Nanobody mutations at the surface of a cupin protein

The surface this nanobody covers is a patchwork of short strands and loops, where charged side chains lie beside small hydrophobic ones. It belongs to a cupin domain-containing protein from a Chloroflexota bacterium. All structures and binding outcomes here are computer predictions, not measurements.

Target sequence: MNEGPRRSSWNDLKTESLLGGTVKRRYVYGKNAMVAQIWLTKGAEVAEHVHEAEQITQVFTGALRLIFRTTGQTHDVRACEVIVIPPNVPHAAVALEDTYESDTFSPRRDDWINGTDAYLRTPKR

Starting nanobody: QVQLVQSGGGLVQAGGSLRLSCAASVRISGNMNMGWYRQAPGKQRELVADIYPGGGKYYADSGKGRFTISRDNAKNTVYLQMNRLKPEDTAVYYCHAYRGPSYADEAWGQGTQVTVSS

Predicted starting complex, target first:
């Protein structure tokens, strides 16, 4: 497993292009946590999904609308704002502007690491 | 227009099982959210279960451990298997479908009565 400190630069990490280029992400993870940098173009939609990981989303520029079907609520998270999404709470998102934001997860997102995050992939025909 | 046709309801004794089916008029693979709601007399419609495009599922506490949602993309059909039914599960059950957070192609099924006798 990860045995000692590992320093890396965001500039050296692979940036993935998802959802037809409307979402880009890069991330680093340890044993118990993951942090991601994410860029969304205005109008980008992230489909409804659910995961065990608690998620902390902080928006650096732009605005991200989070939609919570189970309660019928929405939260618009703008620059300098942050939201905590508890474990196992379904959510979807819409970028209201071109948005740069960070997601922190605990535990880490194994579906991202293993490439089984189908909700972020262009559906096959 | 997406159209949803439900089947599978009825009268069952407590402890019994029913499977609800909901067939869509269009292909539901890929990016469709599908779910089940129910409405008991005098109560608000409530979410029972959801299945999302990536295969993730959500179950409300009222049916967790007893209900299973699944879909068969080849048949354009979503199912709700309800086991160990209780009188409190008596309600009209509605299938719901939509695409993305904009609720594109949103549709509701016609409703199916489920009655659980004690």
């Amino acid at each position: 497993m990860n045995e000692g400190p590992r320093r890396s630069s965001w500039n050296d990490l692979k940036t993935e292009s998802l959802l037809g280029g409307t979402v880009k992400r890069r991330y680093v993870y340890g044993k118990n946590a993951m942090v991601a940098q994410i860029w969304l173009t205005k109008g980008a939609e992230v489909a409804e999904h659910v995961h065990e990981a608690e998620q902390i989303t902080q928006v650096f520029t732009g605005a991200l609308r989070l939609i919570f079907r189970t309660t019928g609520q929405t939260h618009d998270v703008r620059a300098c704002e942050v939201i905590v999404i508890p474990p196992n709470v379904p959510h979807a998102a819409v970028a209201l502007e071109d948005t740069y934001e960070s997601d922190t997860f605990s535990p880490r997102r194994d579906d991202w690491i293993n490439g089984t995050d189908a909700y972020l992939r262009t559906p096959k025909r | 227009q997406v159209q949803l046709v439900q089947s599978g309801g009825g009268l069952v004794q407590a402890g019994g099982s029913l499977r609800l089916s909901c067939a869509a008029s269009v292909r539901i693979s890929g990016n469709m959210n599908m779910g089940w709601y129910r409405q008991a007399p005098g109560k608000q419609r409530e979410l029972v279960a959801d299945i999302y495009p990536g295969g993730g599922k959500y179950y409300a506490d009222s049916g967790k451990g007893r209900f299973t949602i699944s879909r068969d993309n080849a048949k354009n059909t979503v199912y709700l298997q309800m086991n160990r039914l209780k009188p409190e599960d008596t309600a009209v059950y509605y299938c719901h479908a939509y695409r993305g957070p904009s609720y594109a192609d949103e549709a509701w099924g016609q409703g199916t009565q489920v009655t659980v006798s004690s």

Residues are numbered sequentially along each chain, not by an antibody scheme. Every mutation is in the binder, and each variant is built from and compared with the best design so far, initially the starting nanobody.

Q: What does Asn33→Lys do in CDR1?

A: Predicted binding is sharply reduced. Asn33 only grazes target Glu48, and although lysine could pair with that acid, the variant has no reliable bound pose. The longer side chain may not fit here.

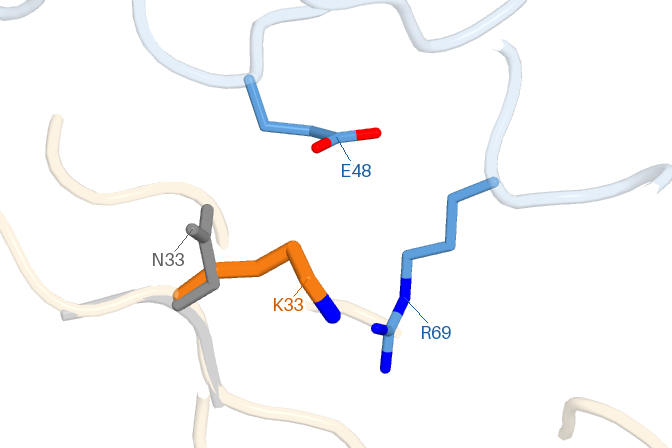
Asn33→Lys overlaid on the earlier pose near target Glu48 and Arg69, with the old side chain gray, the new one orange and target residues blue. Here and below, any dashes link polar atoms that lie close in one sampled model; the description keeps to bonds found in a majority of the models.

Q: How does Tyr52→Gln in CDR2 fare?

A: It underperforms badly in silico. Tyr52 rests against target Glu48, Val50 and Pro90, whereas the variant finds no convincing placement. Flexible glutamine probably cannot reproduce tyrosine's particular fit to this patch.

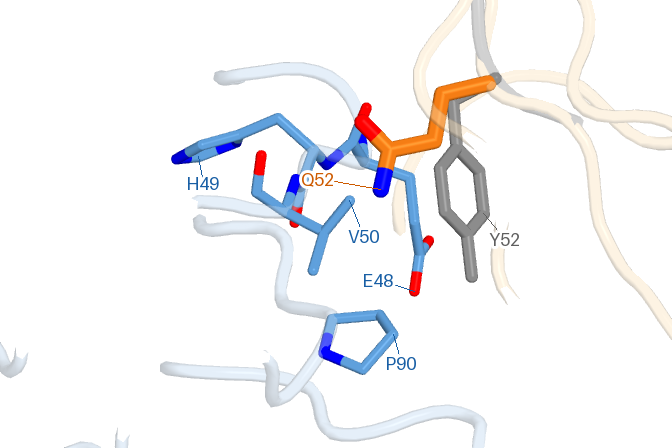
Tyr52→Gln overlaid on the earlier pose, with target Glu48, His49, Val50 and Pro90.

Q: What about Asn31→Asp/Asp50→Glu/Tyr52→Arg?

A: This variant is expected to be a much weaker binder, and its position on the target is uncertain. Beforehand, Asn31 in CDR1 brushes target Pro123, Asp50 in CDR2 forms a salt bridge with target Arg69, and Tyr52 packs as described. Losing the tyrosine is a plausible cause, but the three effects cannot be separated.

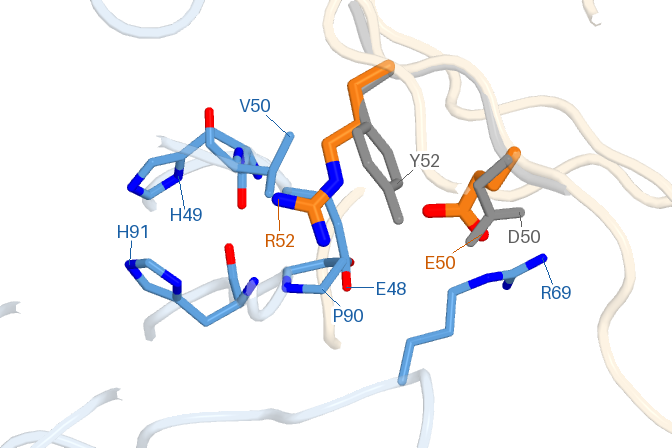
Asp50→Glu/Tyr52→Arg overlaid on the earlier pose, with target residues including Glu48, Val50, Arg69 and Pro90.

Q: What follows from Tyr58→Trp in CDR2?

A: Predicted binding is improved. Both rings lie against target Thr70 and Pro90, and binder Leu47 now also packs against target Arg69. The broader tryptophan probably covers the proline and threonine more fully. This variant becomes the best design so far.

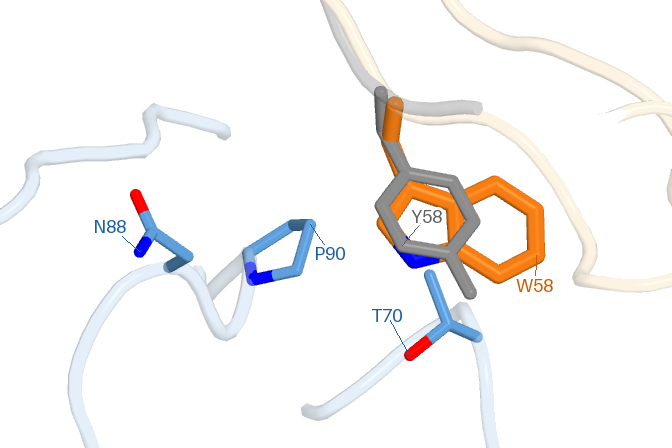
Tyr58→Trp with target Thr70, Asn88 and Pro90.

Q: How does Tyr98→Arg in CDR3 compare?

A: It is predicted to be harmful. Tyr98 packs against target Arg69 and hydrogen-bonds to it. Arginine instead forms a salt bridge with target Glu48, but brings its positive charge near Arg69.

Elsewhere, binder Asn33 gains a hydrogen bond to the Glu48 backbone and Pro53 meets target Tyr119. However, binder Leu47 leaves target Thr70, His96 loses its hydrogen bond to Arg69, and Asp50 stops packing against Arg69 and sits near the like-charged Glu48. In this setting, the weakened hold on Arg69 seems to outweigh the gains, and Tyr98 stays.

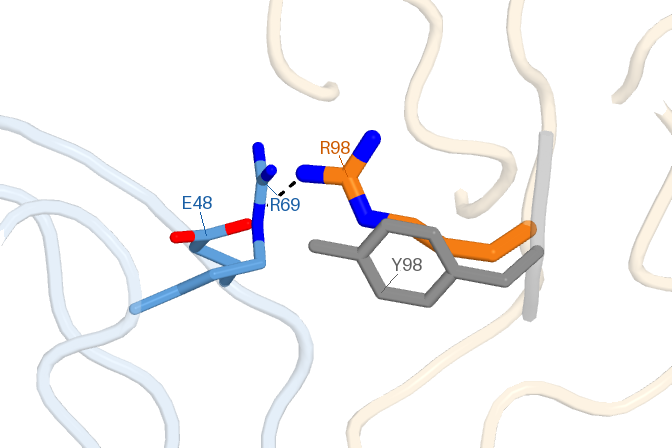
Tyr98→Arg with target Glu48 and Arg69.

Q: What is the effect of Lys57→Thr in CDR2?

A: Predicted binding is essentially unchanged. Either residue makes only glancing contact with target Val50, so length and charge seem to matter little here. The mutation is not kept.

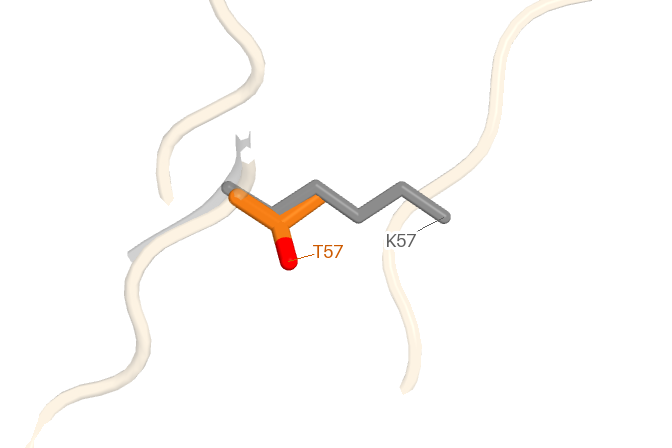
Lys57→Thr, with no target residue close enough to draw.

Q: And the neighboring Gly56→Asn?

A: A far weaker binder is expected. Gly56 scarcely meets target Val50, yet the variant lacks a dependable pose. That slight contact does not explain the result, though the loop may need glycine's small size or backbone freedom.

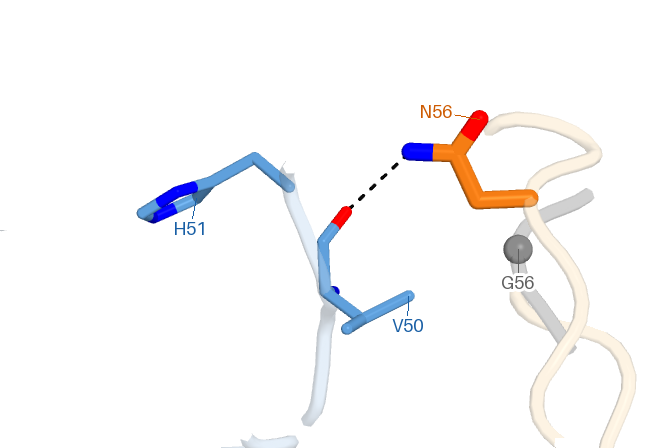
Gly56→Asn with target Val50 and His51.

Q: What happens with Met32→Ala in CDR1?

A: The mutation is predicted to be very harmful. Met32 has no consistent contact with the target, so contacts cannot account for the loss of a credible complex. Methionine may support the binding loops from within the nanobody.

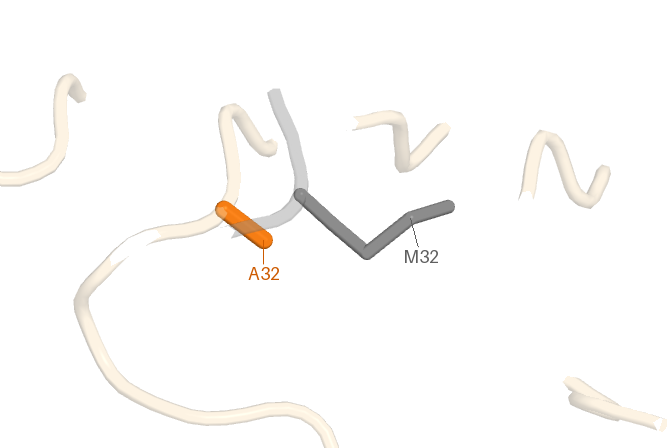
Met32→Ala, with no target residue near enough to show.

Q: How does Tyr52→Phe perform?

A: Predicted binding is greatly reduced. Tyr52 now lies against target Glu48, His49, Val50 and Pro90, and removing just its hydroxyl leaves no trustworthy pose. A ring alone is apparently insufficient, although the packing contacts do not reveal why the hydroxyl matters.

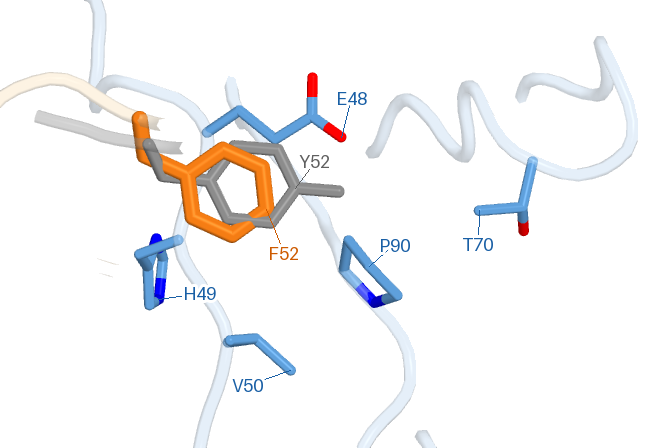
Tyr52→Phe with target Glu48, His49, Val50, Thr70 and Pro90.

Q: What comes of Tyr52→Trp/Gly54→Val/Ser102→Asn?

A: The combination underperforms by a wide margin in silico, with no settled binding position. It replaces the well-packed Tyr52, a CDR2 glycine that skims target Ala118 and Tyr119, and a CDR3 serine that hydrogen-bonds to target Glu45. The result fits the earlier sensitivity at position 52, but any of the three could contribute.

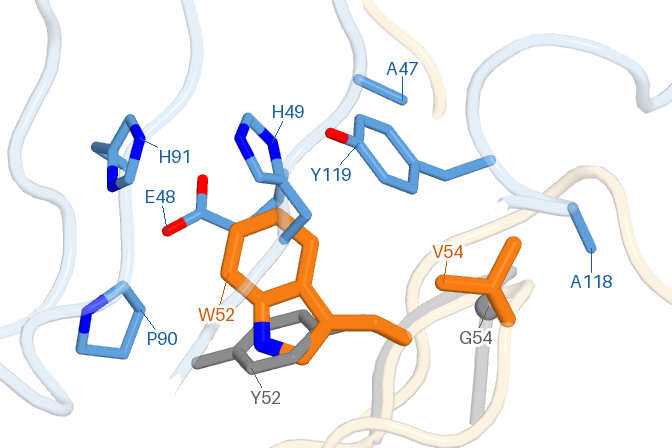
Tyr52→Trp/Gly54→Val overlaid on the earlier pose, with target residues including Glu48, Pro90, Ala118 and Tyr119.

Q: What does Pro53→Ile do in CDR2?

A: It is predicted to be helpful. Proline only brushes target Ala47 and Glu48, while isoleucine packs against Ala118 in a target helix. Binder Asn33 also gains a hydrogen bond to the Glu48 backbone, Tyr98 packs against Glu48, and Pro101 reaches target Ile67. The branched hydrophobic side chain probably suits the alanine and helps seat the other loops. Ile53 joins Trp58 in the best design so far.

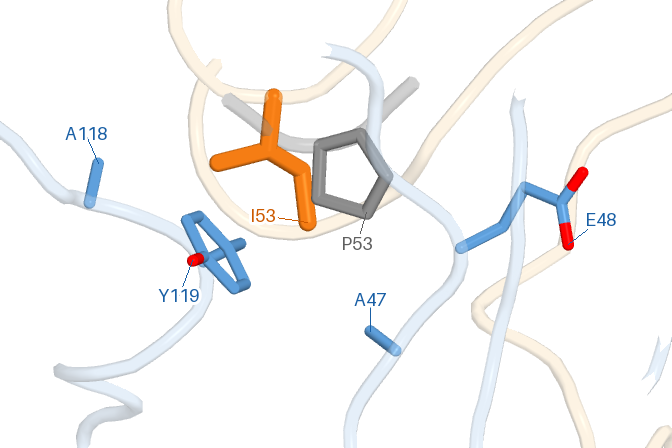
Pro53→Ile with target Ala47, Glu48, Ala118 and Tyr119.

Q: How does Pro101→Gln in CDR3 turn out?

A: Predicted binding is severely reduced. Pro101 nestles against target Glu45, Ile67, Ala92 and Val94, but the variant cannot be placed with confidence. This largely hydrophobic strand surface probably suits a compact nonpolar residue better than a long polar one.

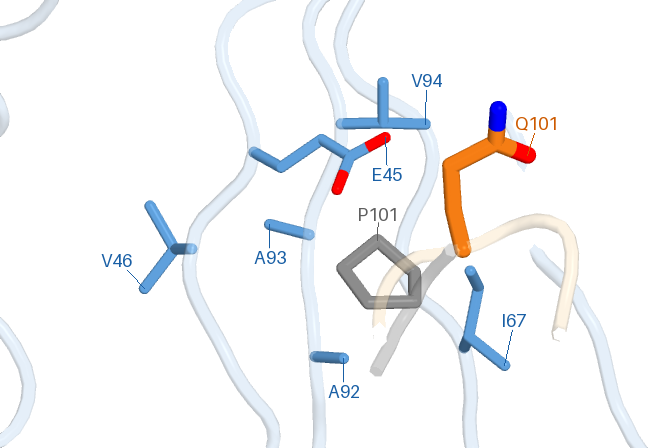
Pro101→Gln with target residues including Glu45, Ile67, Ala92 and Val94.

Q: What about Asn33→Leu/Tyr98→His/Gly100→Ile?

A: The variant is expected to be a much weaker binder, and no clear pose emerges. Leucine cannot make Asn33's side-chain hydrogen bond to the target's Glu48 backbone. Histidine shortens the ring that contacts target Glu48 and Arg69, and isoleucine adds bulk in CDR3 where glycine skims target Val46, Ala47 and Glu48. Their individual costs are unknown.

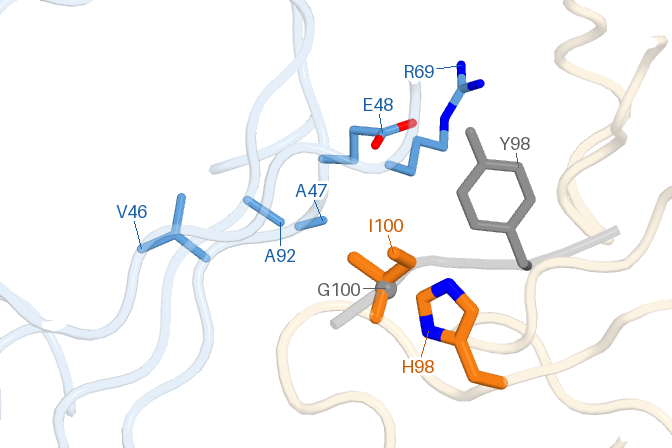
Tyr98→His/Gly100→Ile with target Val46, Ala47, Glu48, Arg69 and Ala92.

Q: How does Arg99→Phe in CDR3 compare?

A: It underperforms in silico. Arg99 packs against target Ala47 and Thr122 and shares a backbone-to-backbone hydrogen bond with Glu48. Phenylalanine lies against target Lys124 and Arg125 instead, the hydrogen bond is absent, and binder Tyr98 stops packing against Glu48. The ring may shift the loop without offering enough in return, so Arg99 stays.

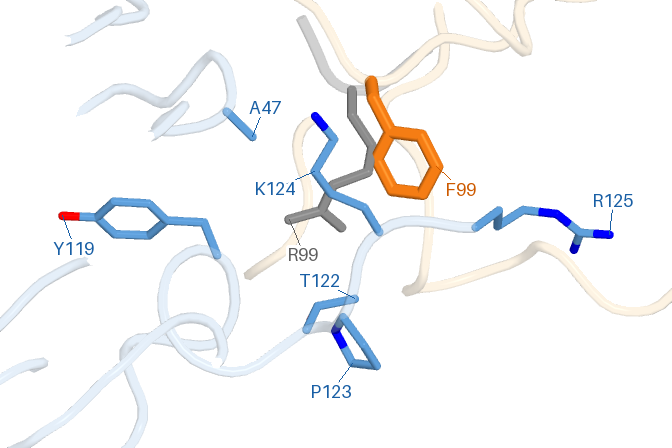
Arg99→Phe with target residues including Ala47, Thr122, Lys124 and Arg125.

Q: What is the result of Tyr98→Arg/Pro101→Val/Ala104→Glu, all in CDR3?

A: This variant outperforms the best design so far in silico. Arg98 trades tyrosine's contacts for a salt bridge with target Glu48. Val101 keeps proline's packing against target Glu45 and Val94, loses Ile67 and Ala92, and uses its backbone, which unlike proline's carries an NH, to hydrogen-bond to Glu45. Ala104 has no steady contact, whereas Glu104 packs against target Lys124 and forms a salt bridge with it.

Binder Tyr103 now packs against target Arg69, while Leu47 no longer does. Arg98 may be tolerated this time because Tyr103 takes over at Arg69 and the two arginines avoid a close approach. No single mutation can be credited, and all three are kept.

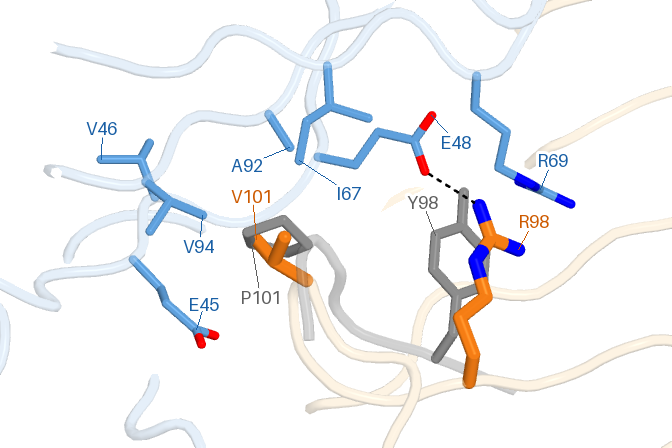
Tyr98→Arg/Pro101→Val with target residues including Glu45, Glu48, Arg69 and Val94.

The best design overall carries Pro53→Ile/Tyr58→Trp/Tyr98→Arg/Pro101→Val/Ala104→Glu. It has a confidently modelled interface and is expected to be a far stronger binder than the starting nanobody.

Final nanobody: QVQLVQSGGGLVQAGGSLRLSCAASVRISGNMNMGWYRQAPGKQRELVADIYIGGGKWYADSGKGRFTISRDNAKNTVYLQMNRLKPEDTAVYYCHARRGVSYEDEAWGQGTQVTVSS

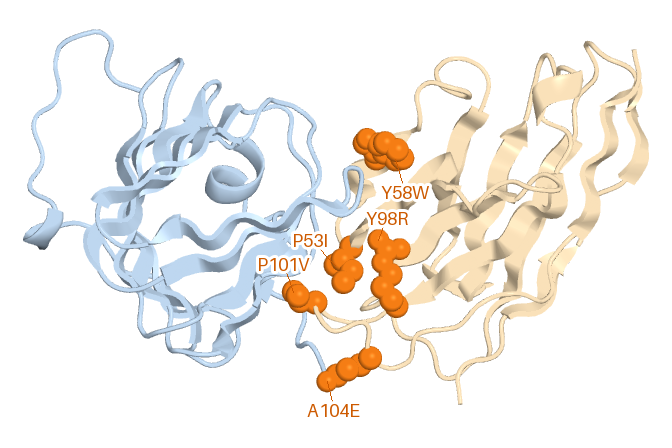
The final complex, with the target pale blue, the binder pale orange and side chains that differ from the start as orange spheres.

The predictions favor a binder with tyrosine at 52 against target Glu48, His49, Val50 and Pro90, a broad aromatic at 58 over target Thr70 and Pro90, and a branched hydrophobic residue at 53 against target Ala118. Position 101 suits a compact nonpolar side chain beside target Glu45 and Val94.

They also favor partners for the target's charged residues. Binder Asn33 and Arg98 engage the backbone and side chain of Glu48, Tyr103 packs against and hydrogen-bonds to Arg69, and Glu104 pairs with Lys124. Arginine at 98 is favored only alongside Val101 and Glu104.

The changes to avoid, according to the predictions, are replacing binder Tyr52, shrinking Met32, enlarging Gly56, and placing lysine at 33, phenylalanine at 99 or glutamine at 101.